Mutating a nanobody against an archaeal cyclophilin-like protein

The target is a cyclophilin TM1367-like domain-containing protein from Archaea.

Target sequence: MTKKISILVNDFEIEATLLEDKCPQTCAKIWESLPLKGKAKIYKEEIYFDIPIEIEPENAIPNTEQGDISYWPEGPAFCIFFGDSQPVSPVNTFGKIEEGIEKLQQVEQGDKVTVRKSPSGQEL

Starting nanobody sequence: QLQLVESGGGLVQAGGSMRLSCAASGSISSSIMGWHRQAPGKQRELVAAILDDNEYYDDSVKGRFTISRDNTKNTVYLQMNSLKVEDTAVYYCARWPGSGAANRYWGQGTQVTVSS

Predicted starting complex, target first:
Amino acid sequence: MTKKISILVNDFEIEATLLEDKCPQTCAKIWESLPLKGKAKIYKEEIYFDIPIEIEPENAIPNTEQGDISYWPEGPAFCIFFGDSQPVSPVNTFGKIEEGIEKLQQVEQGDKVTVRKSPSGQEL
Amino acid sequence: QLQLVESGGGLVQAGGSMRLSCAASGSISSSIMGWHRQAPGKQRELVAAILDDNEYYDDSVKGRFTISRDNTKNTVYLQMNSLKVEDTAVYYCARWPGSGAANRYWGQGTQVTVSS
Repeated sequence: MTKKISILVNDFEIEATLLEDKCPQTCAKIWESLPLKGKAKIYKEEIYFDIPIEIEPENAIPNTEQGDISYWPEGPAFCIFFGDSQPVSPVNTFGKIEEGIEKLQQVEQGDKVTVRKSPSGQEL
Repeated sequence: QLQLVESGGGLVQAGGSMRLSCAASGSISSSIMGWHRQAPGKQRELVAAILDDNEYYDDSVKGRFTISRDNTKNTVYLQMNSLKVEDTAVYYCARWPGSGAANRYWGQGTQVTVSS
């Protein structure tokens, strides 16, 4: 079954699908470490927070698209892209947001972010 | 200048438990704190790390080792259970600020020896 994660910020939640065919090792390491919690840092249309997880570059790319979820080896950090911003160096893009990407525009510096495994076969 | 001092190492029989402590001379909140180990003739390897409520463990220690910290005492702990001879190493406490920072601060190390 395709693995999904939930990203909770303030009073809203968005869901993303893991891209296990592109970044199998990144997906496995992140999945095994969930839940992850952090405080949002903002860079243009990117939300990120540091995580203590060390993962090697894996099919790392220098460009991201709206909705991409990436691991930044140089952080190390969990990154969520919701506009035209690009990473400062190549990232392992291991997930994609399905719906609700526009809600991320309301996130502010310091907002609490929780990433967790999505319930199997259940939405809300 | 930040200093890290490990304690709690020693000799223990296989299957036993041991708790390592790492006292920092300054605040550790907001920093990644970690434990590395170096066995004779091997390179130093990351064993576990913690940042706020997030934890990381090497596959070889998952389920047996637990990292924790007390920010009010500026202390990080490594609880080691079900110890194996292969866990024998010098264990080092490390601190780094994250977000691409290059410098990692190291303690002096504490020897853990697991006998069969």

All structures and binding outcomes described here are computed predictions, not measurements.

What does Ala101Arg do in the nanobody's CDR3 loop, numbering each chain sequentially? The starting design has no reliable placement on the target, so Ala101 has no contacts to assign. The variant is expected to be a stronger binder and becomes the parent sequence. Arg101 finds no steady partner, so its contacts do not explain the gain.

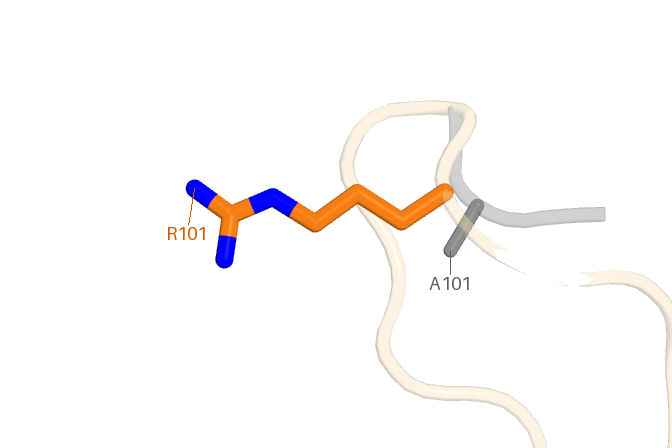
Ala101Arg is shown with the old side chain in gray and the new in orange; target residues, blue in other close-ups, are too distant to appear. Throughout, dashed lines are the polar contacts of just the one model drawn; a bond that most other predictions lack is treated as absent in the text.

What happens with Ile32Leu in CDR1 and Gly98Asp in CDR3? Ile32 rests against target Pro52 and Pro76, while Gly98 grazes target Asp50 and Gly75. The modelled interaction gets much weaker, with no dependable binding position, and the parent sequence stays. Leucine may fit the prolines poorly, or the new aspartate may repel target Asp50.

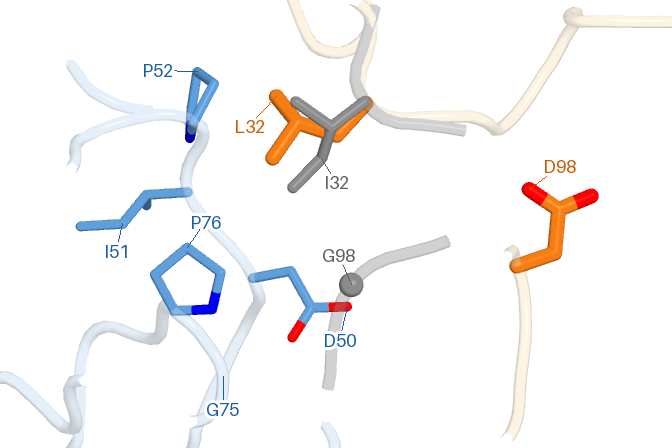
Ile32Leu and Gly98Asp appear with target Asp50, Pro52, Gly75 and Pro76.

Do two charge-preserving mutations, Asp53Glu in CDR2 and Arg104Lys in CDR3, matter? Asp53 has no steady contact, and Arg104 forms a salt bridge with target Glu54. The modelled interaction gets stronger, and both mutations enter the parent sequence. Glu53 just reaches target Lys37, while Lys104 keeps the bridge. The longer acid may help by approaching a positive charge, but neither mutation is tested alone.

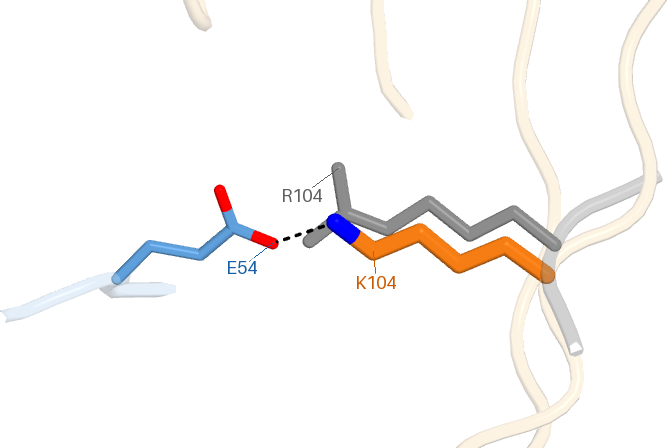
Arg104Lys is shown beside target Glu54.

How do Ile50Leu in CDR2 and Ser99Leu in CDR3 fare? Ile50 brushes target Pro52, and Ser99 uses its side chain and backbone to hydrogen-bond with target Lys41, Asp50 and Gly75. The variant is expected to be a much weaker binder and is dropped. It cannot be placed reliably, perhaps because leucine at 99 brings nonpolar bulk into a polar spot.

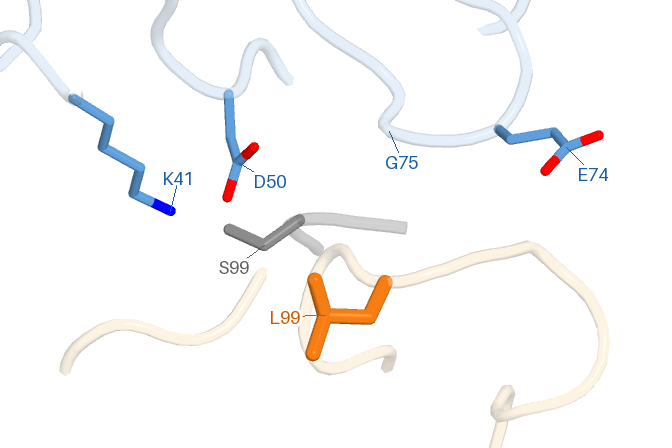
Ser99Leu appears with target Lys41, Asp50, Glu74 and Gly75.

What about Ser99Tyr with Lys104Ser? These replace the same hydrogen-bonding serine and the lysine paired with target Glu54. The modelled interaction gets far weaker, and neither is kept. No convincing complex emerges. Serine cannot form the salt bridge, and tyrosine may crowd position 99, so either could be responsible.

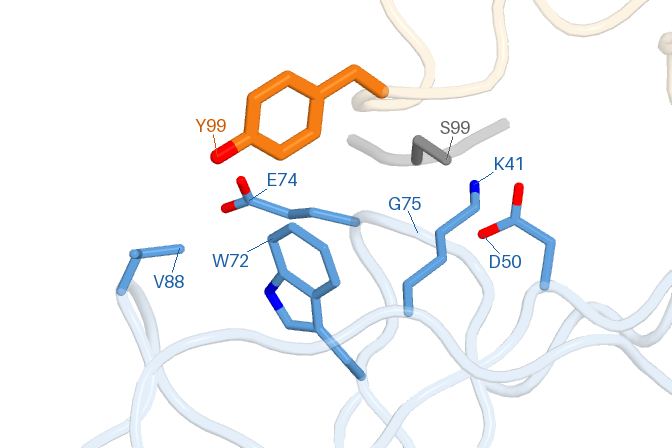
Ser99Tyr is drawn with target Lys41, Asp50, Trp72 and Gly75.

How does CDR2 respond to Asn54Gly and Tyr56Pro? Asn54 lies against target Leu36, Lys37 and Pro52 and hydrogen-bonds to the Lys37 backbone, while Tyr56 leans on target Ile53. This variant is expected to be a much weaker binder and is set aside. Its placement is uncertain. Glycine gives up the amide, and proline removes the aromatic ring and restricts the backbone, all plausible costs.

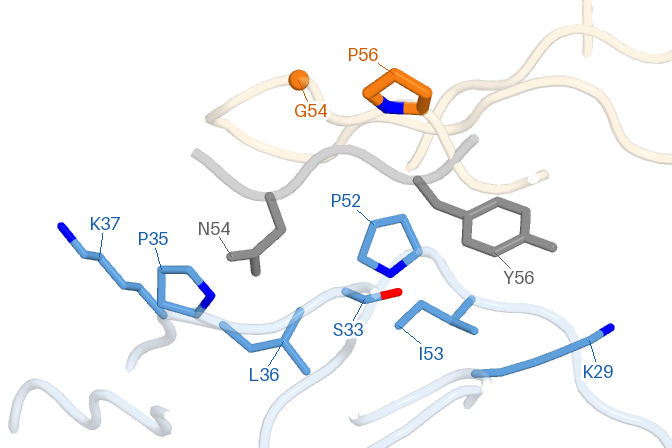
Asn54Gly and Tyr56Pro appear with target Leu36, Lys37, Pro52 and Ile53.

What follows from Trp96Tyr and Ser99Arg in CDR3? Trp96 lightly touches target Glu54 and Pro76, and Ser99 has its hydrogen bonds around target Asp50. The modelled interaction gets weaker, so the parent sequence stands. Tyr96 only grazes target Glu54, and Arg99 settles against target Trp72 without the serine's bonds. That new packing apparently fails to offset the smaller ring at 96 or the added bulk at 99.

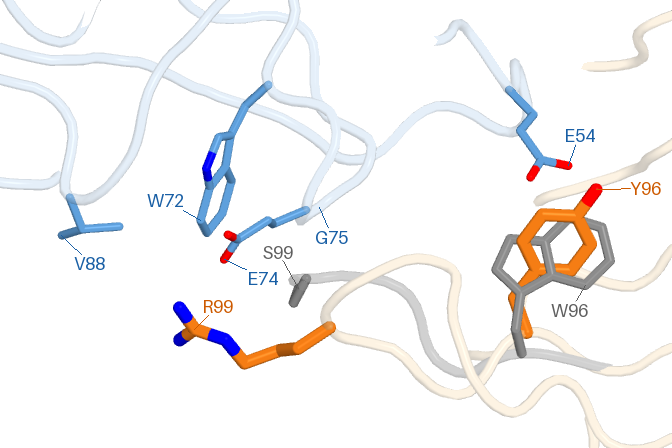
Trp96Tyr and Ser99Arg are shown with target Glu54, Trp72, Glu74 and Gly75.

What if Ser30Gly in CDR1 accompanies Ser99Gly? Ser30 has no lasting contact, whereas Ser99 bonds with target Lys41, Asp50 and Gly75. The modelled interaction stays about the same, and the parent sequence is retained. Gly30 makes no steady contact either, and Gly99 keeps a backbone hydrogen bond to target Asp50, suggesting that the serine hydroxyl is dispensable.

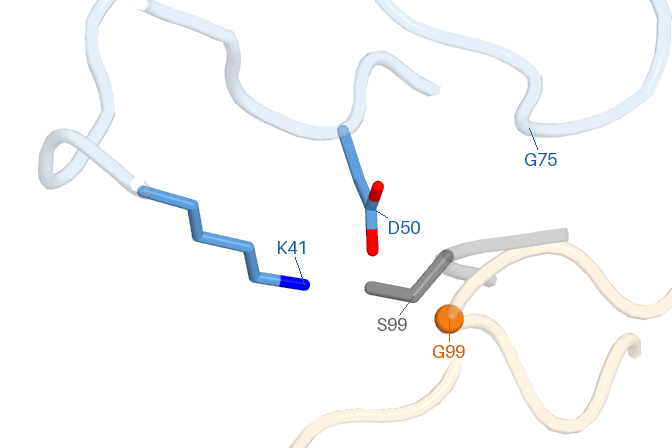
Ser99Gly appears with target Lys41, Asp50 and Gly75.

What does Ser99Gly do alone, replacing that same bonded serine? The variant is expected to bind about as well as the parent sequence and is not adopted. Here Gly99 merely brushes target Gly75. The serine's hydrogen bonds therefore seem to add little overall, perhaps because water serves those polar groups equally well.

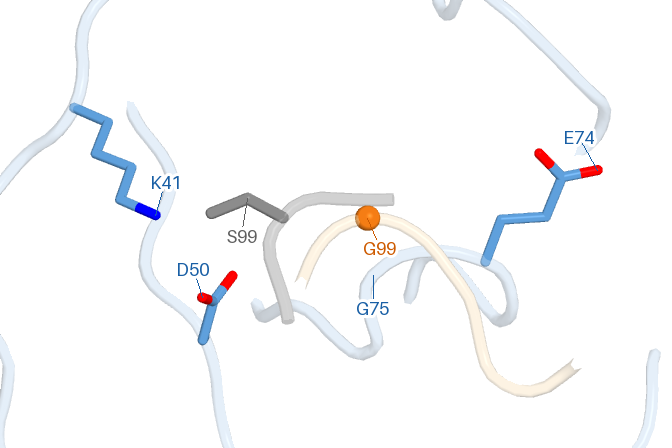
Ser99Gly is drawn with target Lys41, Asp50, Glu74 and Gly75.

What comes of two aromatic substitutions, Leu51Tyr and Ser99Phe? Leu51 in CDR2 nestles against target Asp50, Ile51 and Pro52, and Ser99 bonds to that same aspartate. The modelled interaction gets much weaker, and both are discarded. There is no trustworthy placement. Since glycine is tolerated at 99, crowding by either ring is a likelier cause than lost hydrogen bonds.

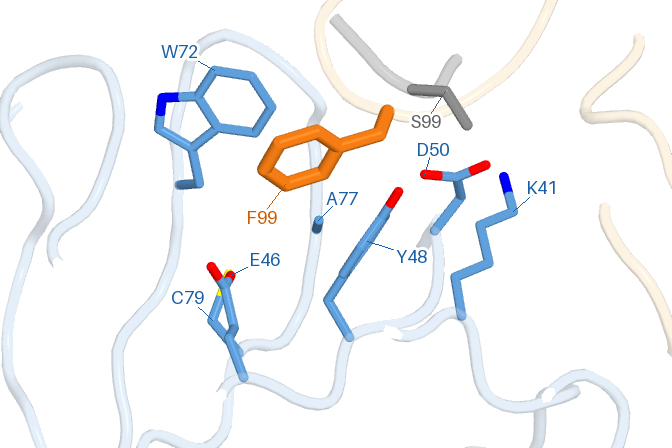
Ser99Phe appears with target Lys41, Tyr48, Asp50 and Trp72.

How do Glu53Asp and Arg101Tyr compare with the parent sequence? There, Glu53 just reaches target Lys37, and Arg101 now skims target Glu74 and Gly75. The variant is expected to be a weaker binder and is not kept. Asp53 has no steady contact, while Tyr101 lies against target Glu74. Losing a positive charge near that acid may hurt, as may the shorter reach at 53.

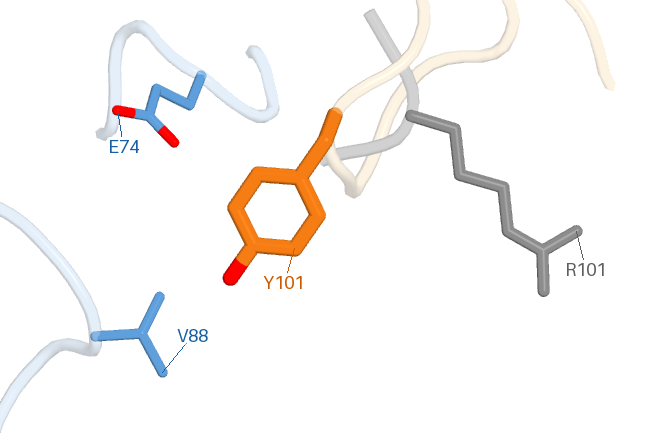
Arg101Tyr is shown with target Glu74 and Val88.

What is the effect of Asn54Thr with Gly98Tyr? Asn54 bonds to the backbone of target Lys37, and Gly98 lightly meets target Asp50 and Gly75. The modelled interaction gets far weaker, leaving the parent sequence unchanged. No reliable arrangement is found. Threonine may not reproduce the amide's bond, or position 98 may lack room for a ring.

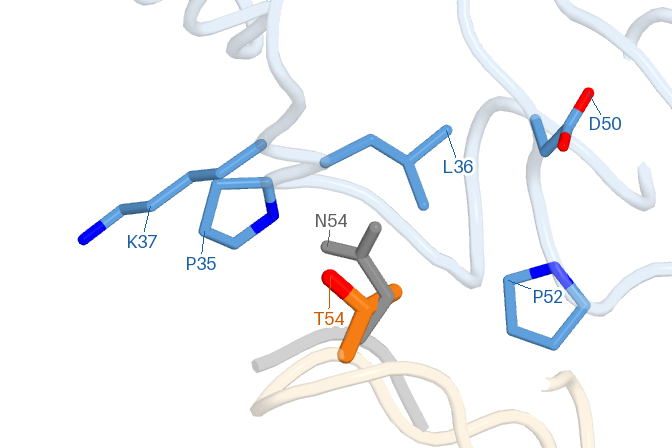
Asn54Thr appears with target Leu36, Lys37 and Pro52.

What happens when Asn54Leu and Tyr56Leu put leucines in CDR2? The old residues contact target Leu36, Lys37, Pro52 and Ile53. This variant is expected to be a much weaker binder and is dropped. Its position on the target is unresolved. Leucine is close to asparagine in size but has no hydrogen-bonding side chain, and it may also replace tyrosine's flat surface poorly.

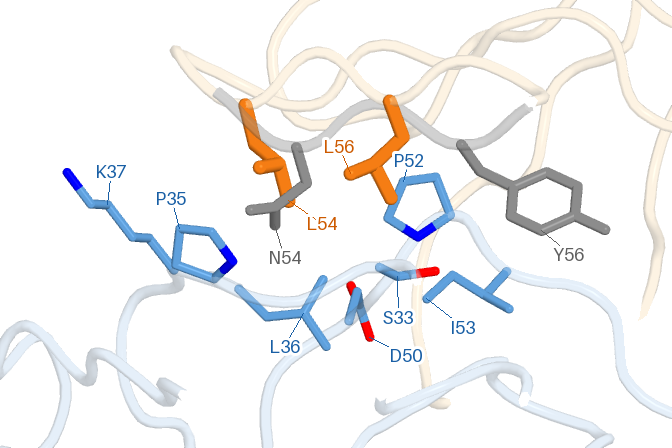
Asn54Leu and Tyr56Leu are drawn with target Leu36, Lys37, Pro52 and Ile53.

And Asn54Pro with Tyr56Leu? Again the old residues supply the bond to target Lys37 and the packing against target Ile53. The modelled interaction gets much weaker, with no clear placement, and neither mutation is retained. Proline may distort the loop, though the pairing leaves each position's share unknown.

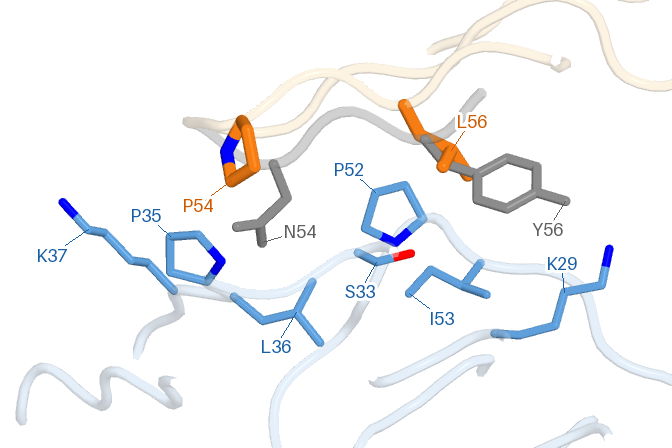
Asn54Pro and Tyr56Leu appear with target Leu36, Lys37, Pro52 and Ile53.

What do Pro97Glu and Ala102Tyr do in CDR3? Pro97 grazes target Asp50, and Ala102 has no steady partner. The variant is expected to be a much stronger binder and becomes the parent sequence. Glu97 makes no lasting contact, while Tyr102 rests against target Glu74. The nanobody's Arg101 gains packing against target Glu54, a hydrogen bond to the backbone of target Ile55 and a salt bridge with target Glu56. Removing proline, adding tyrosine or both may reshape the loop so that arginine reaches this acidic stretch.

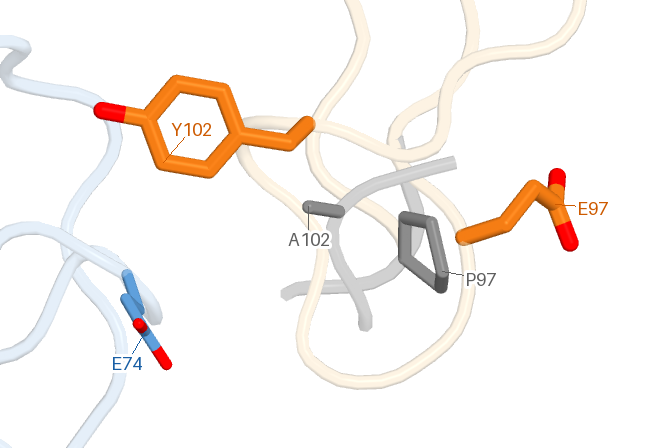
Pro97Glu and Ala102Tyr are shown with target Glu74.

How do Asn54Ile and Arg101Met fare? Asn54 touches target Leu36 and Pro52 and bonds to the Lys37 backbone. Arg101 has its new contacts, plus hydrogen bonds to the target backbone at Pro73, Glu74 and Gly75. The modelled interaction gets far weaker, and both are rejected. The variant has no dependable placement, plausibly because nonpolar side chains can replace neither the amide's bond nor arginine's charge.

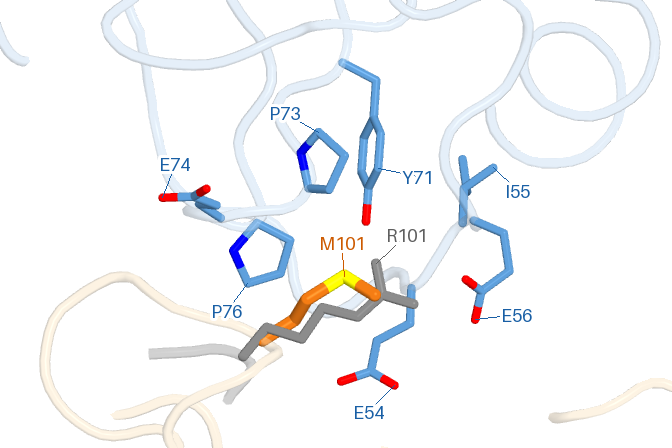
Arg101Met appears with target Glu54, Ile55, Glu56, Pro73 and Glu74.

The best design carries Asp53Glu, Pro97Glu, Ala101Arg, Ala102Tyr and Arg104Lys. It is expected to be a much stronger binder than the start, and its interface is predicted with confidence.

Final sequence: QLQLVESGGGLVQAGGSMRLSCAASGSISSSIMGWHRQAPGKQRELVAAILDENEYYDDSVKGRFTISRDNTKNTVYLQMNSLKVEDTAVYYCARWEGSGRYNKYWGQGTQVTVSS

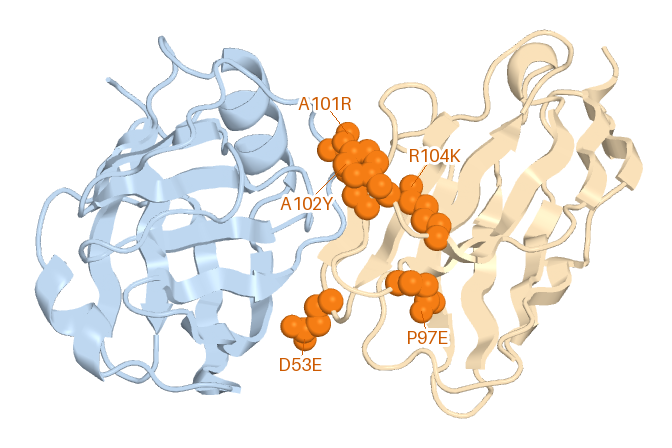
The final complex shows the target in pale blue and the nanobody in pale orange, with mutated side chains as orange spheres.

The predictions favor a CDR3 that offers positive charge and hydrogen bonds to the target's acidic loops. Arg101 pairs with target Glu56 and bonds to nearby backbone, Lys104 and Trp96 engage target Glu54, Gly100 bonds backbone to backbone with target Gly75, and Tyr102 lays its ring against target Glu74. Framework Lys62 adds a salt bridge with target Glu32.

They also favor nonpolar packing around target Pro52, supplied by the nanobody's Ile32, Ala49, Leu51 and Tyr56, with the Asn54 amide bonding to the backbone of target Lys37. Nanobody position 99 does best small, as serine or glycine. Although the evidence comes from paired mutations, the predictions argue against larger residues at 98 or 99, replacing Asn54 or Tyr56, and removing the positive charge at 101 or 104.